The target, an AraC/XylS-type helix-turn-helix domain protein from Bacillota: MSSMDEVIMAINFIEANLTKKMDLDMISGAVHYSKYHLHRVFSDTVGLTIHDYIQRRQLTESAKLLVFSCKPIVQIAFLSGYQSQQAFTNAFTAMYRMPPNMYRENERFSPSE

The starting binder, a nanobody: QVQLVESGGGLVQAGDSLTLSCAASGRTSFIDNMGWFRQHPGKEREFVASILGFVNLPYYADSVKGRFTISRDDVKNMVYLQMNSLKPEDTAVYYCAAALSGSFSDSEEDYDYWGQGTQVTVSS

A model of the two together, with the target as the first chain:
């Protein structure tokens, strides 16, 4: 099995579990590799740590929920794998440079996209 | 709403190269995965290649590995399929596809948007 095949398995497991809080143990167990091997191969191939990949993907998915749904911010936070709305808001704001409620308002009234 | 338009198809000889292009328009900022499928006459569509955008990782069907290269230009909202060493069995209608999900998938039901296709014909 090539390093790319291992990375694809890890990514597909992550993508199927984006609504959950994930850690390296869950992913390494699902793909049957040691944590150290998986962490190294993923970082070398993807250019991001597994943690950074998960965080970015969960926040990107939350941005879609903010625009395409009417779900409360607290619900989106938990659907994005966060343990609290405050943790979600902090992470979202760091990535998008505005809080989730403002992002929702701006993107819903955007003239195009 | 995302619209996909393929171009670059045509008639070529076995052994030739050809590059397909797919232009995406509309709300493209939420597209994470783009790829190519192909449909041989009388058959179901089959996966060819995909590329996961924000990490630029390609994935290929075994039948095209080493001959085809998928690439992506996010500034132009374009995806390309460079097809080298073409064979008559590569003859098909090639479809561009896009997904809101970041999963690597060879299943057409996991793709949300589709182009109308471009014909590639490889003669002996």
């Amino acid at each position: 099995m090539s390093s790319m095949d291992e990375v694809i398995m890890a990514i597909n497991f992550i993508e199927a579990n984006l609504t959950k809080k994930m850690d390296l143990d869950m992913i390494s167990g699902a793909v049957h590799y040691s944590k150290y091997h998986l962490h190294r191969v993923f970082s070398d191939t993807v250019g991001l740590t597994i943690h950074d990949y998960i965080q970015r993907r969960q926040l990107t998915e939350s941005a879609k929920l903010l625009v395409f749904s009417c779900k409360p911010i607290v619900q989106i936070a938990f659907l994005s794998g966060y343990q609290s709305q405050q943790a979600f808001t902090n992470a979202f704001t760091a990535m998008y440079r505005m809080p989730p409620n403002m992002y929702r308002e701006n993107e819903r009234f955007s003239p195009s996209e | 709403q995302v619209q996909l338009v393929e171009s670059g198809g045509g008639l070529v000889q076995a052994g030739d190269s050809l590059t397909l292009s797919c232009a995406a328009s509309g709300r493209t900022s939420f597209i994470d995965n783009m790829g190519w499928f192909r449909q041989h006459p009388g058959k179901e569509r089959e996966f060819v290649a995909s590329i996961l955008g924000f990490v630029n990782l390609p994935y290929y069907a075994d039948s095209v590995k080493g001959r085809f290269t998928i690439s992506r230009d996010d500034v132009k909202n374009m995806v390309y399929l460079q097809m080298n060493s073409l064979k008559p069995e590569d003859t098909a209608v090639y479809y561009c596809a896009a997904a809101l999900s970041g999963s690597f998938s060879d299943s057409e039901e996991d793709y949300d948007y589709w182009g109308q296709g471009t014909q590639v014909t490889v003669s002996s």

The site is mostly helical. It includes nonpolar target residues around Ile8 and Ile11, a stretch containing Tyr53, Arg56 and Arg57, and a patch formed by Lys64, Val67 and Phe68. Every structure and outcome here is computed, with no binding measurements behind it.

Numbering is sequential along each chain, with no antibody scheme. Changed residues are the nanobody's, and the partners they contact are the target's. Each round starts from, and is compared with, the best design so far, called the template.

Round 1 makes F30M+L100D. In CDR1, Phe30 rests on Lys64, Val67 and Phe68, and both it and CDR3's Leu100 form backbone hydrogen bonds to Lys64. The predicted effect is neutral, so the template stays. Met30 keeps Lys64 and Phe68, perhaps enough nonpolar cover, although the backbone bonds go and Asp100 finds no lasting partner.

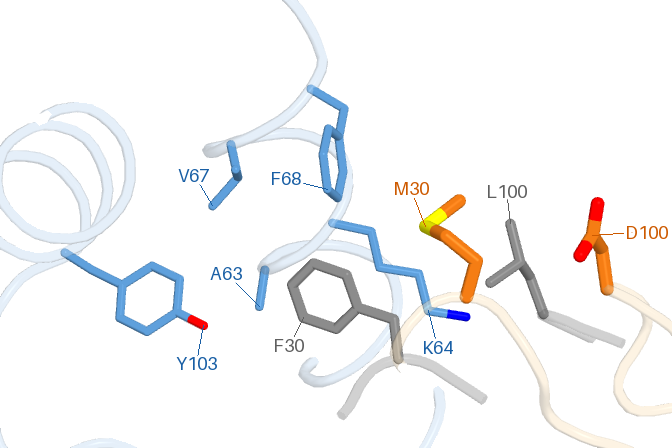
F30M+L100D near target Lys64, Val67 and Phe68, with old side chains gray, new ones orange and target residues blue. In every panel, a dashed line is a polar contact in that particular model; the text goes by what most predictions agree on, which may be fewer bonds.

Round 2 makes P58T+S101K. Pro58 in CDR2 grazes Met4, and Ser101 in CDR3 has no stable partner. The calculation shows no preference, and neither change is kept. Thr58 also just grazes Met4, while Lys101 remains unengaged.

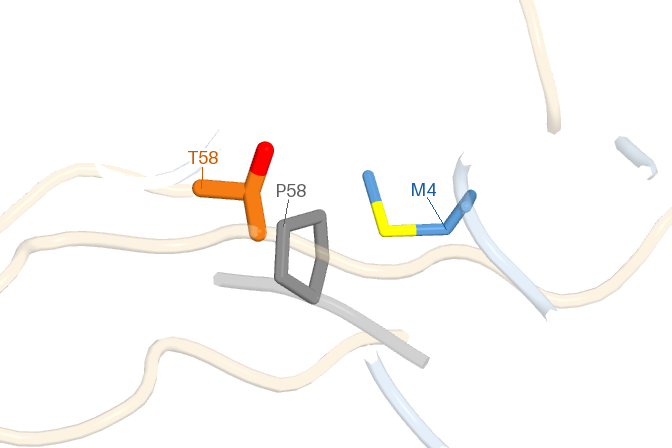
P58T beside target Met4.

Round 3 makes G26L+F54W. Gly26 in CDR1 brushes Glu113, while Phe54 in CDR2 lies against Leu48, Tyr53, Arg56 and Arg57. The prediction is about level, leaving the template unchanged. Leu26 reaches Phe68, and Trp54 shifts to Arg56, Thr60 and Met95, apparently trading one surface for another.

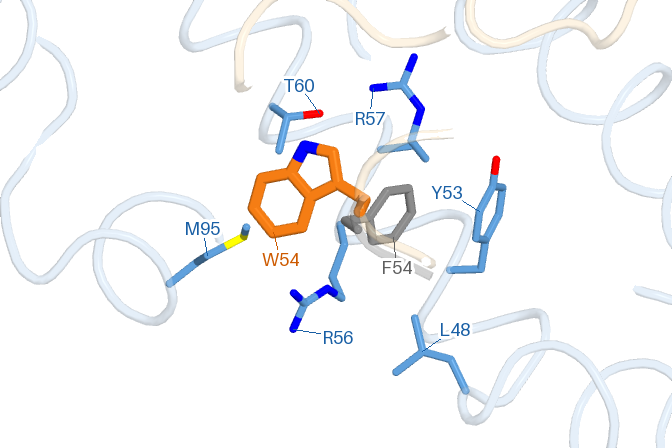
F54W among target Tyr53, Arg56, Thr60 and Met95.

Round 4 makes S103M+E108A in CDR3. Ser103 lightly contacts Asn12 and Glu15, and Glu108 has no regular partner. This is a predicted gain and becomes the template. Met103 lies along Asn12 and Glu15, plausibly covering more of their helix, and binder Arg27 gains a salt bridge to target Glu107. Ala108 stays clear of the target, but removing a charge could also contribute.

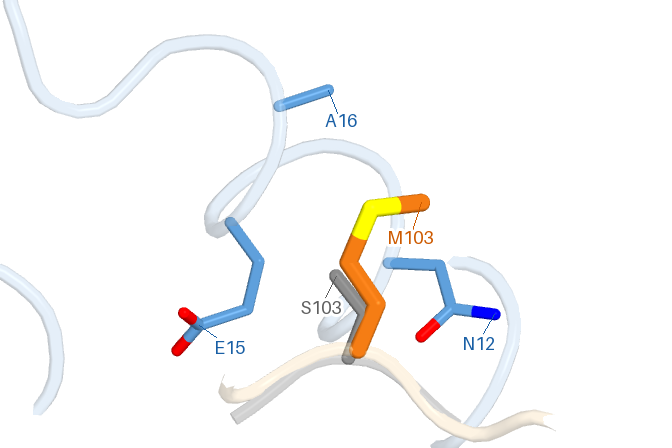
S103M beside target Asn12, Glu15 and Ala16.

Round 5 makes D106T at a CDR3 position with no persistent target contact. It is expected to make little difference and is set aside. Thr106 is equally unengaged.

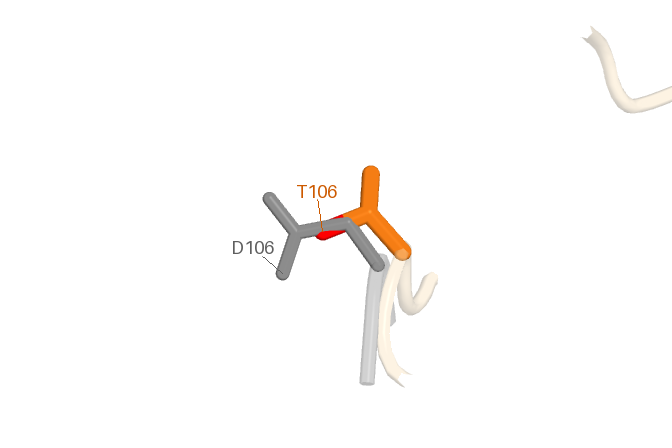
D106T, with no target residue close enough to draw.

Round 6 makes G26Y+F54S, replacing the glycine near Glu113 and the ring against Leu48, Tyr53, Arg56 and Arg57. The calculation comes out about even, and the template stands. Ser54 retains only Arg56, adding a backbone hydrogen bond, while Tyr26 meets Phe68. Either the ring at 54 is dispensable or Tyr26 compensates.

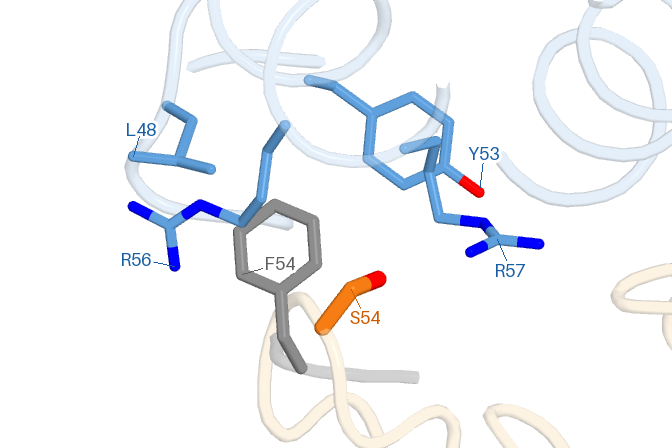
F54S among target Leu48, Tyr53, Arg56 and Arg57.

Round 7 makes F30G+F104S. Phe30 covers Ala63, Lys64, Val67 and Phe68, while Phe104 in CDR3 sits on Ile8 with a backbone hydrogen bond to Asn12. The pair is a large predicted loss and is dropped. The nanobody can no longer be placed reliably, so new contacts cannot be read. Stripping both rings probably removes too much nonpolar surface, though their shares are unknown.

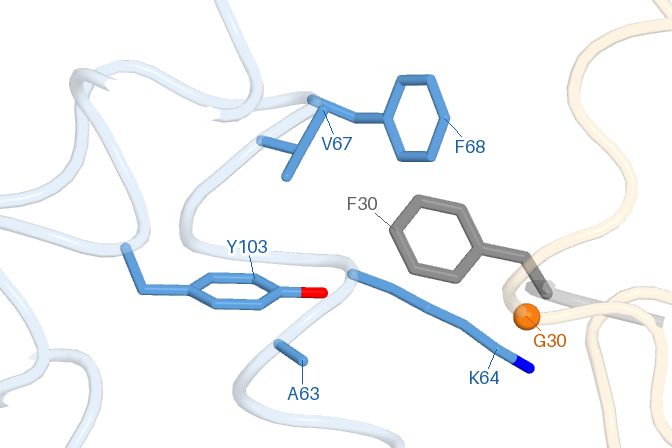
F30G by target Ala63, Lys64, Val67 and Phe68.

Round 8 makes Y59F+F104L. Tyr59 in CDR2 contacts Met4 and Ile8, and Phe104 contacts Ile8 and Asn12. The changes are expected to hurt and are discarded. Phe59 loses Met4, while Leu104 keeps the old partners and adds Ile11. The missing hydroxyl or the missing ring may matter, but the contacts do not settle it.

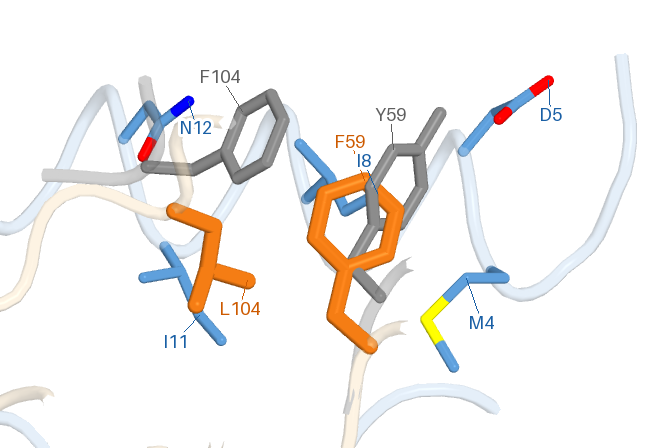
Y59F+F104L near target Met4, Ile8, Ile11 and Asn12.

Round 9 makes R27N+F54D. Arg27 in CDR1 leans on Phe68 and holds Glu107 by a salt bridge and a hydrogen bond to its backbone. Phe54 still spans Leu48, Tyr53, Arg56 and Arg57. The calculation strongly disfavors the pair, so the template stays. Asn27 loses Glu107, and Asp54 only skims Arg56, Arg57 and Thr60, forming no salt bridge despite its opposite charge to the arginines. Either loss could be responsible.

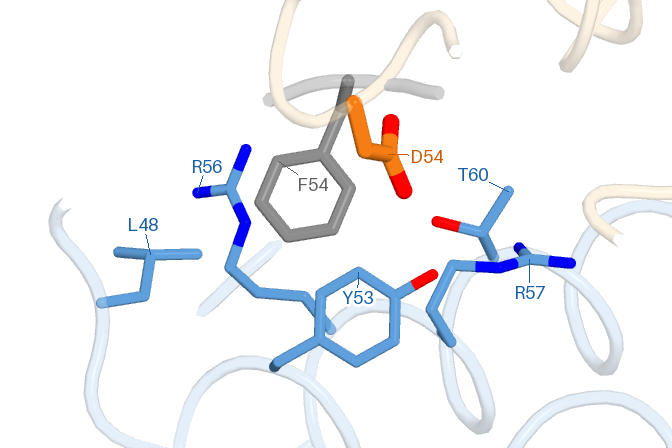
F54D near target Arg56, Arg57 and Thr60.

Round 10 makes G53V in CDR2, where the glycine has no consistent target contact. It is favored by the calculation and becomes the template. Val53 has no partner either, but binder Leu52, Met103 and Phe104 pick up target Tyr53, Ala16 and Ile11, respectively, while some other CDR2 contacts lapse. Valine restricts the backbone more than glycine, so it may act through loop shape.

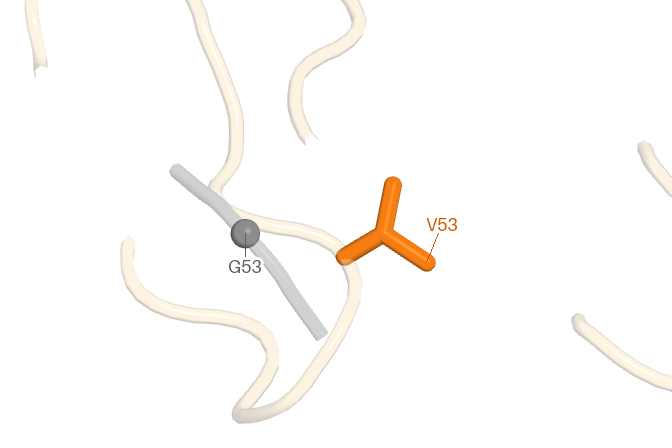
G53V, with no target residue near enough to show.

Round 11 makes L52E+G102Y. Leu52 in CDR2 nestles against Ile11 and Tyr53, and Gly102 in CDR3 lies close to Ile11, Asn12, Glu15 and Arg57. The predicted effect is strongly negative, and both are rejected. Glu52 loses Ile11 and hardly reaches Tyr53. Tyr102 meets Glu15 and Arg57, but binder Asp32 loses its salt bridge to Arg57, and Arg27 loses its bridge to Glu107. Charge on a nonpolar patch and crowding are both plausible causes.

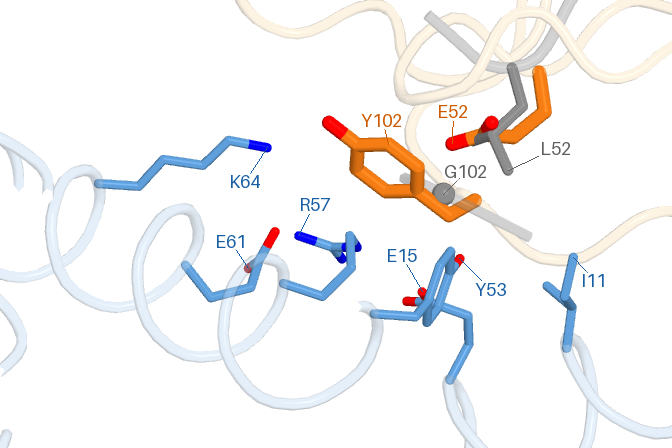
L52E+G102Y among target Ile11, Glu15, Tyr53 and Arg57.

Round 12 makes F30Y+F104R. Phe30 occupies the patch from Ala63 to Phe68, and Phe104 covers Ile8 and Ile11. The pair is expected to hurt badly and is dropped. Tyr30 gives up Val67 and the Lys64 backbone bond but hydrogen-bonds to target Tyr103 and Glu107. Arg104 merely brushes Ile8 and Asn12. Its charge likely suits the isoleucines poorly, though Tyr30 may share the blame.

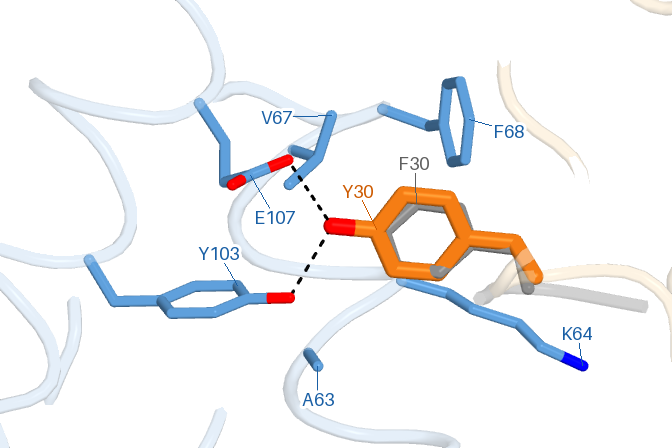
F30Y near target Lys64, Phe68, Tyr103 and Glu107.

Round 13 makes F54I+D106T. Phe54 touches Leu48, Tyr53, Arg56 and Arg57, while Asp106 remains unengaged. The predicted effect is positive, giving a new template. Ile54 keeps the arginines, and binder Val55, Leu57 and Tyr59 gain target Leu48, Thr45 and Met4, respectively. D106T alone was neutral on an earlier template, so Ile54 is the likelier cause, perhaps by letting its neighbors settle.

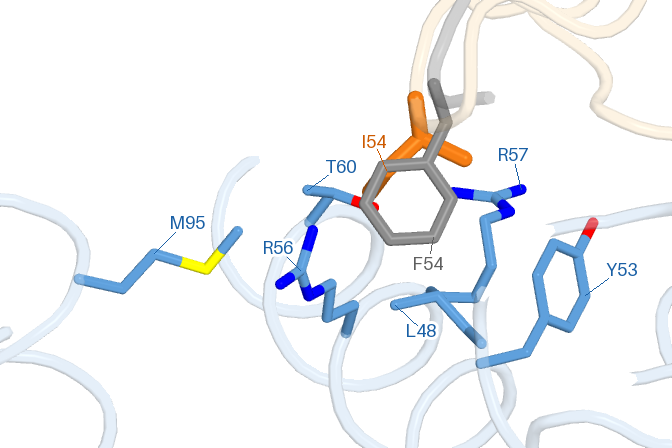
F54I among target Leu48, Tyr53, Arg56 and Arg57.

Round 14 makes L52R, replacing the leucine against Ile11 and Tyr53. It is a predicted loss and is not kept. Arg52 retains both partners, hydrogen-bonds to Tyr53 and forms a salt bridge with Glu15. However, it approaches the like-charged target Arg57, and binder Gly102 loses its backbone bond to Glu15. These costs seem to outweigh the new bonds.

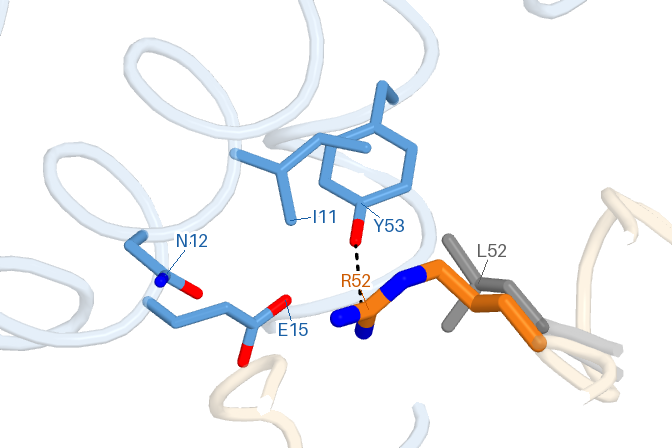
L52R among target Ile11, Glu15 and Tyr53.

Round 15 makes S29G in CDR1, where the serine grazes target Tyr103. The prediction is essentially unchanged, as is the template. Gly29 loses that contact, which was probably worth little.

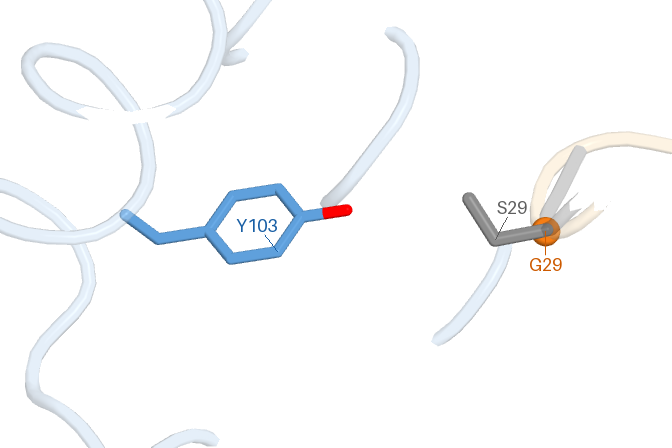
S29G near target Tyr103.

Round 16 makes L57P in CDR2, where the leucine rests on Thr45. The calculation heavily disfavors it, and it is discarded. Pro57 keeps Thr45 and adds Met4, yet binder Leu52 loses target Tyr53 and Val55 loses Leu48. Proline's rigid backbone may distort the loop.

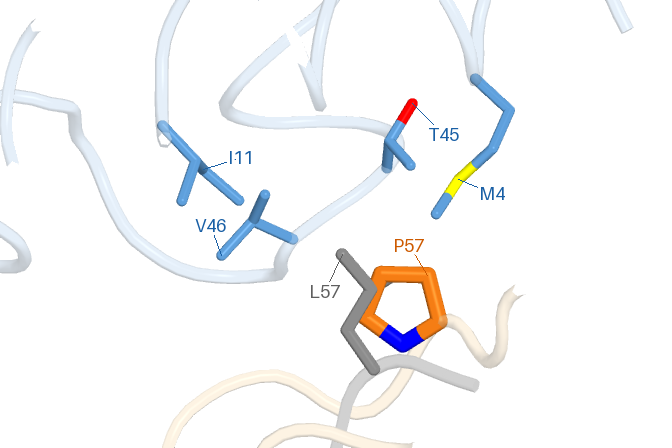
L57P near target Met4, Thr45 and Val46.

Round 17 makes L52F+I54W. Leu52 contacts Ile11 and Tyr53, and Ile54 lies along Arg56 and Arg57. The predicted effect is negative, so the template holds. Phe52 trades Tyr53 for Ile8, while Trp54 contacts Arg57 and Thr60 and forms a backbone bond to Arg56. Binder Phe30 and Gly102 lose their backbone bonds. The combined bulk may shift the loops, since Trp54 was tolerated alongside Leu52 in round 3.

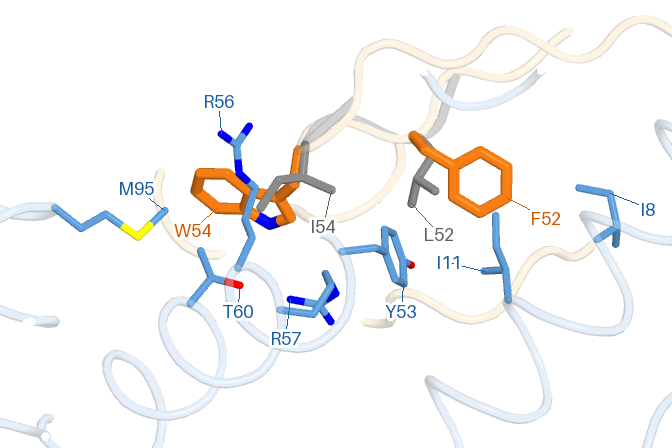
L52F+I54W among target Ile8, Ile11, Tyr53, Arg56 and Arg57.

The best design comes from round 13 and carries G53V+F54I+S103M+D106T+E108A. It is a large predicted gain over the start, with a confidently modelled interface.

Its sequence: QVQLVESGGGLVQAGDSLTLSCAASGRTSFIDNMGWFRQHPGKEREFVASILVIVNLPYYADSVKGRFTISRDDVKNMVYLQMNSLKPEDTAVYYCAAALSGMFSTSAEDYDYWGQGTQVTVSS

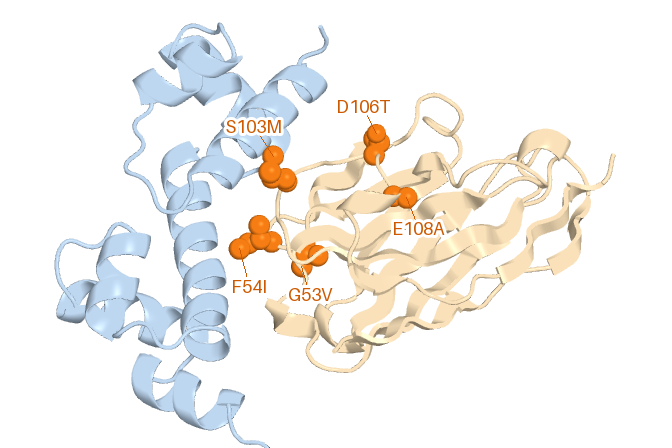
The final complex, with the target pale blue, the binder pale orange and side chains that differ from the start as orange spheres.

For this target, the predictions favor nonpolar side chains supported by a few salt bridges. Binder Phe30 covers the target's Lys64, Val67 and Phe68, where methionine also seems tolerated, and Phe104 sits on Ile8. Leucine at 52 suits Ile11 and Tyr53, isoleucine at 54 suits Arg56 and Arg57, and methionine at 103 lies along Asn12 and Glu15. Val53 appears to help indirectly, while Val55, Leu57 and Tyr59 extend the nonpolar contact. Binder Arg27 pairs with target Glu107, and Asp32, never varied, with Arg57 and Lys64.

The clearest predicted liabilities are arginine at 52 and proline at 57. Paired changes also caution against glutamate at 52, aspartate at 54, bulk at 102 or at 52 and 54 together, and replacing Arg27 or Phe104, although those effects were never isolated.